Biochemist: How does a nanobody grip a largely helical surface where oily side chains lie among lysines and carboxylates, and covering one kind risks burying the other? That is the problem at this site on an aldolase from Alphaproteobacteria.

The target is: MSFDDRKKASEKKFEMDQQSMFKIEARASKLIGAWAAEKMGLEGDAIAEYAKEVVVANLDEPGYDDVKRKLMGDFSEYEVSVSEHEIDHMIIKFVEMATEQVLQDTKG

The starting nanobody is: QVQLVESGGGLVQAGGSLRLSCAASGFIFDADVLAWYRQAPGKEREWVAAILLDTGKTKYADSVKGRFTISRDNAKNTVYLQMNSLKPEDTAVYYCYVLSDDTYWGQGTQVTVSA

Structural biologist: Structures and binding effects alike are computed, not measured, so they may be mistaken. Numbering is sequential along each chain, with no antibody scheme. Edits are always in the binder, and the residues they touch are the target's.

Biochemist: What comes of the first step, leucine 99 to phenylalanine?

Structural biologist: Leu99, in CDR3, rests against Ala26, Lys30 and Val55. The edit is favored by the calculation and gives a new running best. Phe99 keeps those partners, and the binder's Tyr97 now meets Leu59, though its Ser100 loses a backbone hydrogen bond to Lys30. The broader ring probably fills this mostly nonpolar patch better.

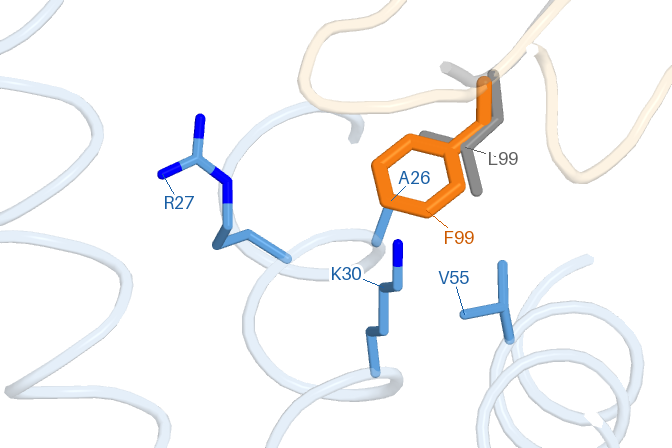
Leucine 99 to phenylalanine near Ala26, Lys30 and Val55, with the old side chain gray, the new one orange and target residues blue. These views use one predicted model apiece and draw its polar contacts as dashes; the description keeps to bonds found in a majority of the models.

Biochemist: What about aspartate 54 to lysine, lysine 57 to arginine and phenylalanine 99 to leucine together?

Structural biologist: In CDR2, Asp54 forms a salt bridge with Lys52, and Lys57 one with Glu53; Phe99 covers its patch. The calculation strongly disfavors the set. Arg57 keeps its bridge, but Lys54 makes none and Leu99 misses Lys30. Both losses may contribute.

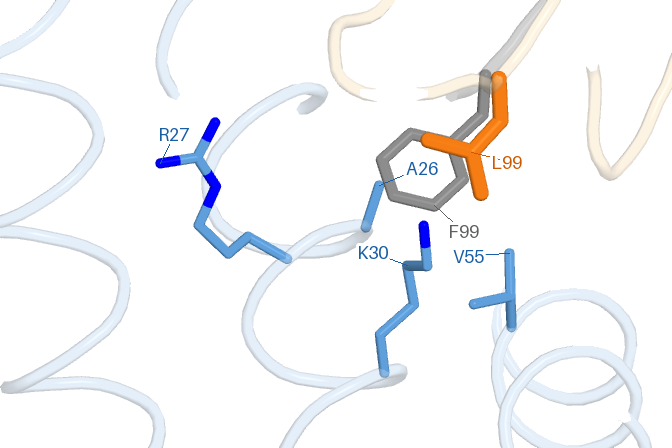
Phenylalanine 99 to leucine near Ala26, Lys30 and Val55.

Biochemist: And leucine 52 to valine, aspartate 54 to proline and phenylalanine 99 to glutamate?

Structural biologist: Leu52 lies on Lys52 and Val56, while Asp54 and Phe99 sit as before. This step is disfavored. Glu99 gains a salt bridge with Lys30 but lets go of Val55, Val52 no longer reaches Val56, and Pro54 has no charge to pair. One new bridge apparently cannot repay all that.

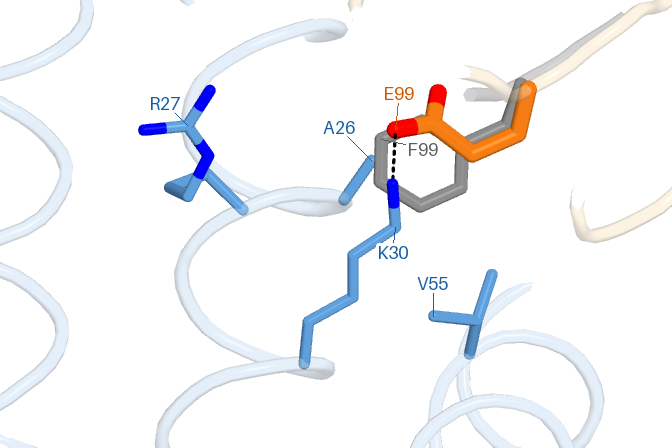
Phenylalanine 99 to glutamate beside Ala26, Lys30 and Val55.

Biochemist: How does alanine 31 to glutamate fare?

Structural biologist: Ala31, in CDR1, has no lasting contact. The calculation disfavors the edit. Glu31 only grazes Lys52, and the binder's neighboring Asp32 loses its bridges to Lys30 and Lys52. The loop may be disturbed with nothing gained in return.

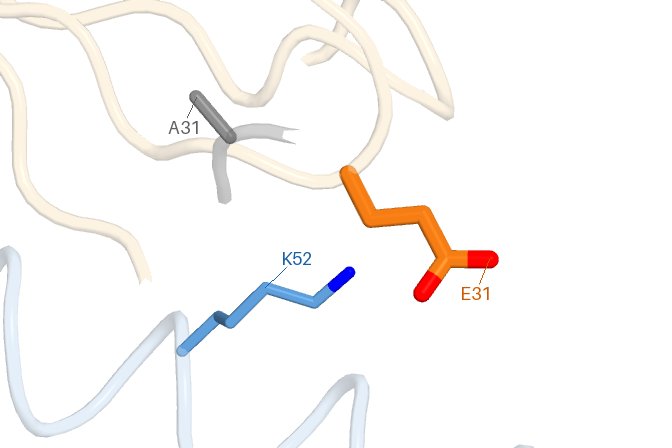
Alanine 31 to glutamate near Lys52, with the old binder laid onto the new pose.

Biochemist: What does threonine 103 to isoleucine do?

Structural biologist: Thr103, in CDR3, leans on Lys23. The calculation is indifferent, so the running best stays. Ile103 adds contact with Phe22, and the binder's Asp102 gains a bridge to Arg27 but also nears Asp105, a like charge. These effects may cancel.

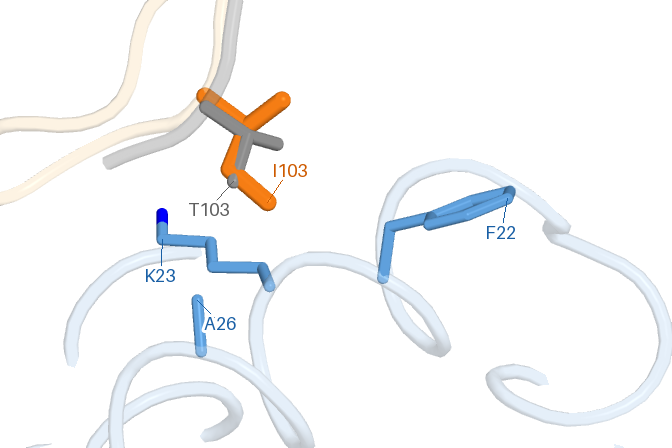
Threonine 103 to isoleucine beside Phe22, Lys23 and Ala26.

Biochemist: Suppose we take aspartate 32 to glutamate, leucine 52 to tyrosine and aspartate 54 to glutamine?

Structural biologist: Both aspartates pair with Lys52, Asp32 also with Lys30, and Leu52 touches Lys52 and Val56. The combination is heavily disfavored. No reliable placement emerges, so contacts cannot explain it, though tyrosine may be too bulky here.

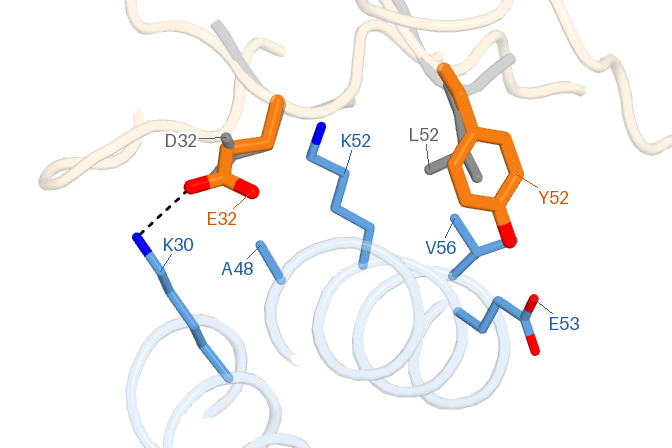
Leucine 52 to tyrosine and aspartate 32 to glutamate near Lys30, Lys52 and Val56.

Biochemist: What of aspartate 54 to alanine, tyrosine 97 to arginine and phenylalanine 99 to tyrosine?

Structural biologist: The old residues hold Lys52, Leu59 and the Ala26 patch, respectively. The calculation comes down hard against this step, and the binder's position becomes uncertain. Adding a charge and a hydroxyl at nonpolar contacts could be costly, but no edit is isolated.

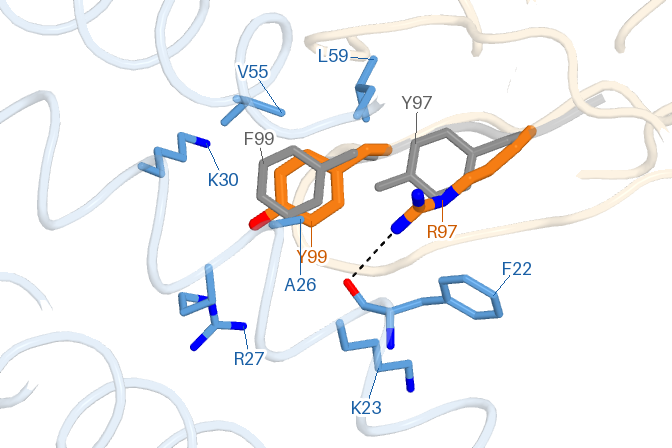
Phenylalanine 99 to tyrosine and tyrosine 97 to arginine near Phe22, Ala26, Val55 and Leu59.

Biochemist: And lysine 57 to arginine alone?

Structural biologist: Lys57 pairs with Glu53. Arginine is disfavored by the calculation. The bridge survives and the binder's Leu52 even gains contact with Glu53, so the contacts offer no explanation. Keeping the charge does not guarantee an equivalent residue.

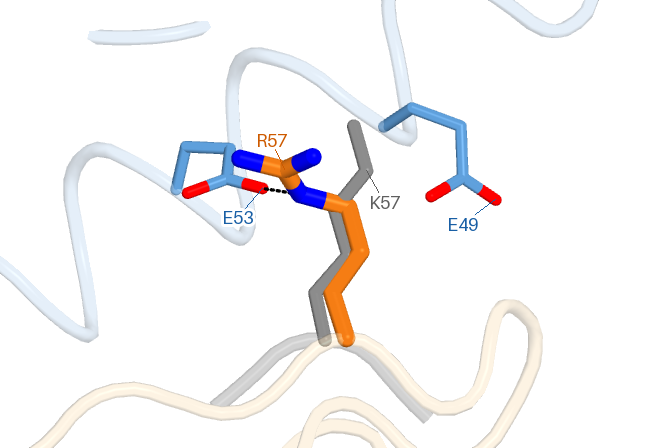
Lysine 57 to arginine beside Glu49 and Glu53.

Biochemist: Does serine 100 to glycine matter?

Structural biologist: Ser100, in CDR3, only brushes Lys30. Its replacement is strongly disfavored. Gly100 makes no lasting contact, and Leu59 loses both packing from the binder's Tyr97 and a backbone hydrogen bond from its Tyr37. Glycine may loosen the loop, with effects farther away.

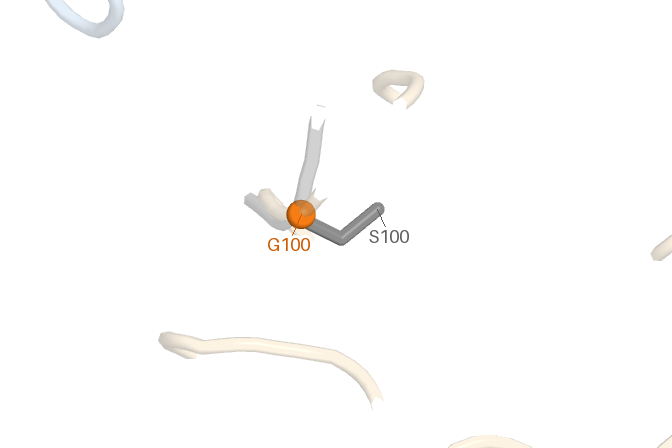
Serine 100 to glycine, with no target residue close enough to be drawn.

Biochemist: What happens with leucine 52 to isoleucine, threonine 55 to serine and threonine 103 to valine?

Structural biologist: Leu52 contacts Lys52 and Val56, Thr55 skims Glu49, and Thr103 rests on Lys23. The calculation strongly favors the trio, which becomes the running best. Ile52 extends to Glu49 and Glu53 too, Ser55 hydrogen-bonds to Glu49, and Val103 adds Phe22. A closer CDR2 fit is plausible, since isoleucine at 103 also reaches Phe22 without benefit, but the credit cannot be divided.

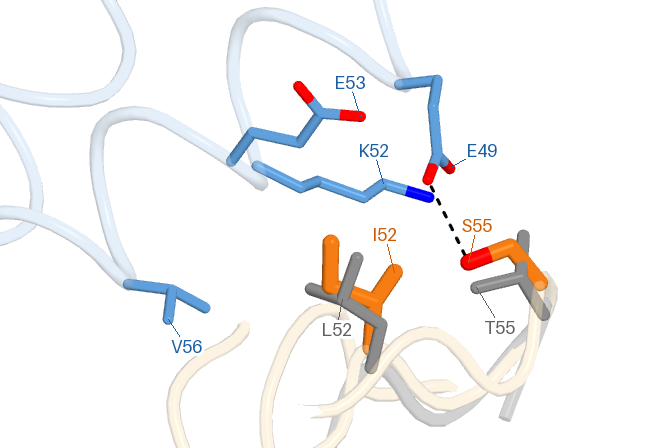
Leucine 52 to isoleucine and threonine 55 to serine beside Glu49, Lys52, Glu53 and Val56.

Biochemist: How about aspartate 32 to leucine, leucine 34 to methionine and aspartate 54 to arginine?

Structural biologist: Asp32 bridges to Lys30 and Lys52, Asp54 to Lys52, and Leu34 has no regular partner. This set is favored and is carried forward as the running best. Arg54 forms a salt bridge with Asp45 and lies along Glu49, while Leu32 scarcely meets Lys52 and Met34 makes no steady contact. The binder's Asp101 takes over Lys30, though its Ser55 loses the bond to Glu49. Arginine's reach into an acidic patch may help, but it is not tested alone.

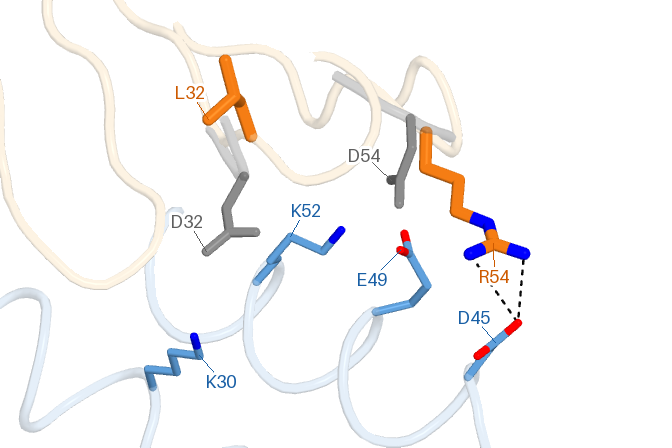
Aspartate 54 to arginine and aspartate 32 to leucine near Lys30, Asp45, Glu49 and Lys52.

Biochemist: And leucine 53 to valine?

Structural biologist: Leu53, in CDR2, has no settled contact. The edit is neither favored nor disfavored, and is not kept. Val53 also stays clear of the target, which probably explains the tie.

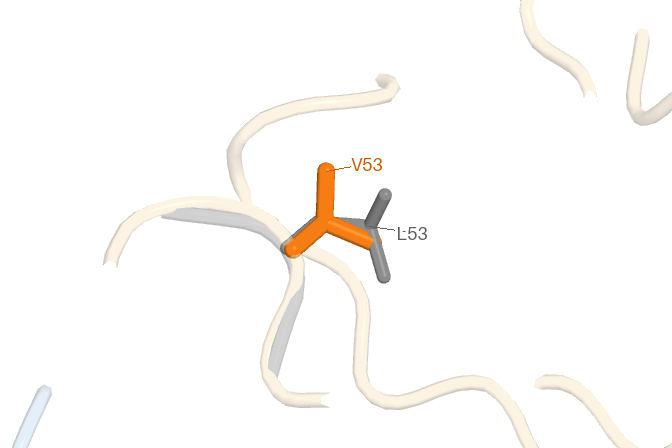
Leucine 53 to valine, with no target residue near enough to show.

Biochemist: What follows from isoleucine 52 to phenylalanine, arginine 54 to lysine and phenylalanine 99 to leucine?

Structural biologist: Ile52 sits against Lys52, Glu53 and Val56, Arg54 pairs with Asp45, and Phe99 covers Ala26, Lys30 and Val55. These edits are sharply disfavored, leaving no dependable pose. Crowding at 52 and underfilling at 99 are possibilities only.

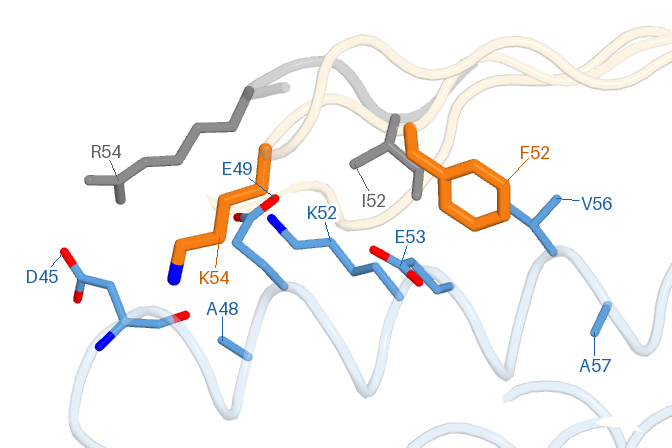
Isoleucine 52 to phenylalanine and arginine 54 to lysine near Asp45, Lys52 and Val56, with the variant laid onto the earlier design's pose.

Biochemist: What about alanine 35 to isoleucine, lysine 57 to histidine and aspartate 101 to tyrosine?

Structural biologist: Ala35 just reaches Leu59, and Lys57 pairs with Glu53. Asp101 bridges to Lys30 and makes a backbone hydrogen bond with Arg27. The calculation disfavors this by a wide margin. Ile35 presses against Leu59, His57 trades the bridge for a hydrogen bond, and Tyr101 hardly touches either partner. The binder's Val33 loses Val56 and its Tyr37 the bond to Leu59, so despite new hydrogen bonds elsewhere, added bulk may unsettle the fit.

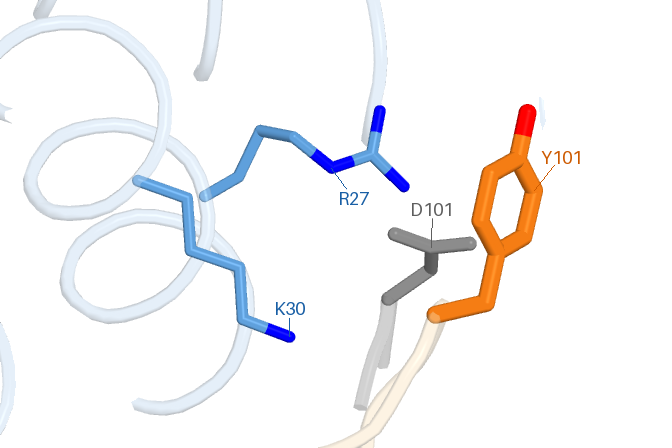
Aspartate 101 to tyrosine beside Arg27 and Lys30.

Biochemist: And alanine 31 to valine, arginine 54 to tyrosine and phenylalanine 99 to tyrosine?

Structural biologist: Ala31 now grazes Lys52, Arg54 engages Asp45 and Glu49, and Phe99 occupies its patch. The step is strongly disfavored. The complex is too uncertain to read, although tyrosine at 54 could not supply arginine's charge.

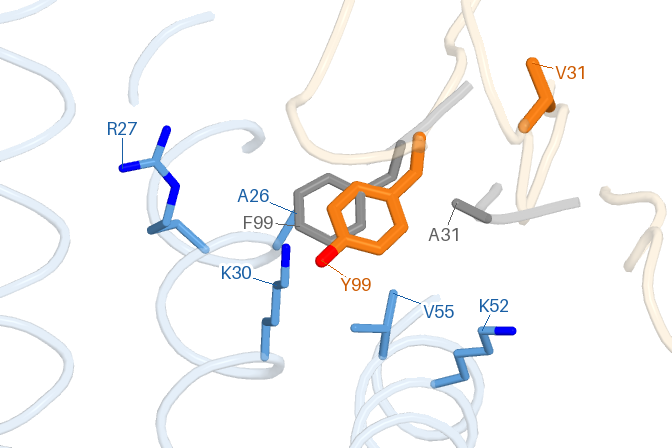
Phenylalanine 99 to tyrosine and alanine 31 to valine near Ala26, Lys30, Lys52 and Val55.

Biochemist: How do isoleucine 52 to glutamate, serine 55 to valine and lysine 57 to serine compare?

Structural biologist: Ile52 spans Lys52, Glu53 and Val56, Ser55 is at the edge of Glu49, and Lys57 pairs with Glu53. The calculation disfavors the change. Glu52 bridges to Lys52 but abandons Val56 and approaches the like charge of Glu49. Ser57 loses the bridge, and Val55 in the binder stays peripheral. The new ion pair seems a poor trade.

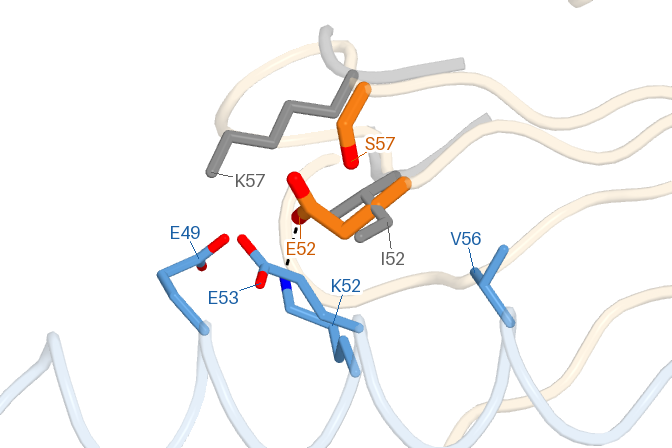
Isoleucine 52 to glutamate and lysine 57 to serine near Glu49, Lys52, Glu53 and Val56.

Biochemist: What of arginine 54 to histidine, phenylalanine 99 to leucine and aspartate 101 to serine?

Structural biologist: Arg54 pairs with Asp45, Phe99 covers the Ala26 patch, and Asp101 holds Arg27 and Lys30. This combination is heavily disfavored. Without a trustworthy pose, the contacts cannot say why.

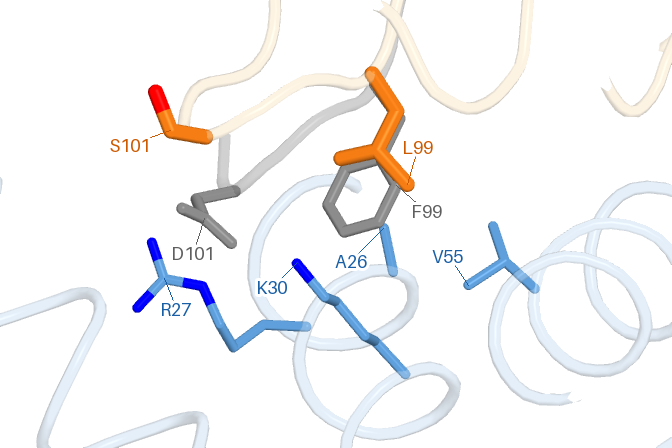
Phenylalanine 99 to leucine and aspartate 101 to serine near Ala26, Arg27 and Lys30, with the variant laid onto the earlier design's pose.

Biochemist: And aspartate 101 to serine by itself?

Structural biologist: Asp101 has that bridge to Lys30 and backbone bond with Arg27. The calculation shows no preference, and the running best stands. Ser101 keeps only the backbone bond. The bridge thus looks dispensable, which points to positions 54 and 99 in the previous step.

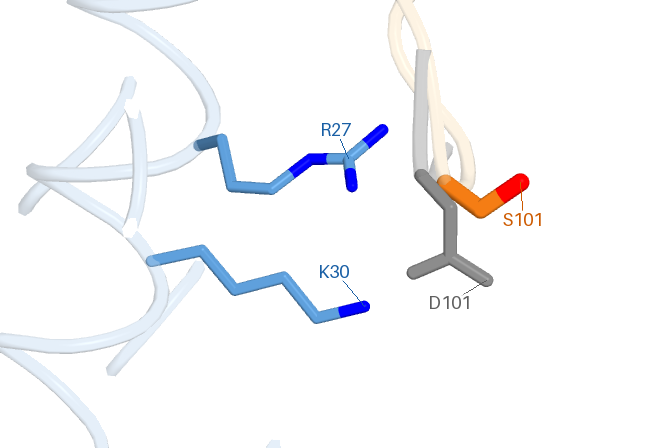
Aspartate 101 to serine beside Arg27 and Lys30.

Biochemist: What happens with alanine 35 to valine, isoleucine 52 to tryptophan and phenylalanine 99 to arginine?

Structural biologist: Ala35 lightly touches Leu59, while Ile52 and Phe99 cover the Val56 and Val55 patches. The step is strongly disfavored by the calculation. The binder shifts, putting Trp52 on Met40, Leu42 and Tyr78, Arg99 on Gly41, and Val35 near Leu42. The original site probably cannot accommodate this bulk and charge together.

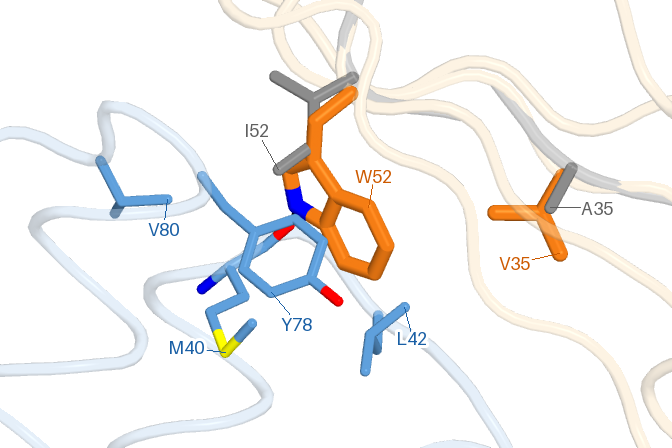
Isoleucine 52 to tryptophan and alanine 35 to valine near Met40, Leu42 and Tyr78, with the old binder laid onto the new pose.

Biochemist: Which design is best overall?

Structural biologist: The one carrying Leu32, Met34, Ile52, Arg54, Ser55, Phe99 and Val103. It is strongly favored over the start, with a confidently predicted interface.

Its sequence is: QVQLVESGGGLVQAGGSLRLSCAASGFIFDALVMAWYRQAPGKEREWVAAIILRSGKTKYADSVKGRFTISRDNAKNTVYLQMNSLKPEDTAVYYCYVFSDDVYWGQGTQVTVSA

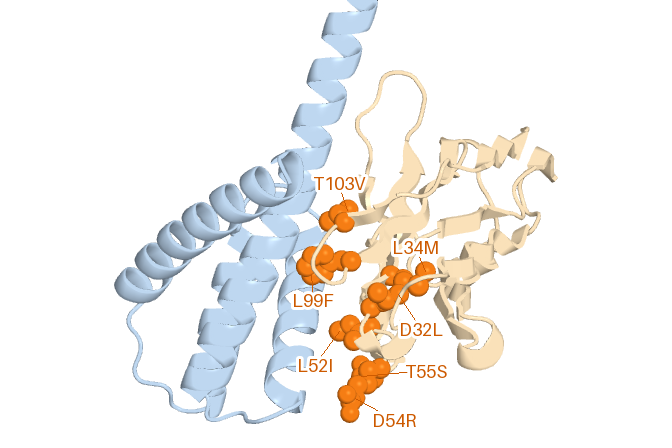
The whole final complex, with the target pale blue, the binder pale orange and side chains that differ from the start as orange spheres.

Biochemist: So what does this target want from a binder?

Structural biologist: The predictions favor well-fitted nonpolar contacts flanked by matched charges. The binder's Phe99 supplies a plain aromatic ring for the target's Ala26, Lys30 and Val55, and its Ile52 a branched aliphatic chain for Val56. The binder's Tyr37, Trp47, Tyr97 and Trp105 between them cover the target's Phe22 and Leu59. Around these, the binder's Arg54 meets Asp45, Lys57 meets Glu53, and Asp102 meets Lys23, although only some of these positions are probed. Binder positions 53, 101 and 103 tolerate modest changes.

In the binder, the predictions argue against glycine at 100, glutamate at 31 and arginine at 57, each tested alone. From combined edits, they also caution against aromatics or a charge at 52, anything but phenylalanine at 99, extra bulk at 35, and giving up nonpolar packing to gain a salt bridge.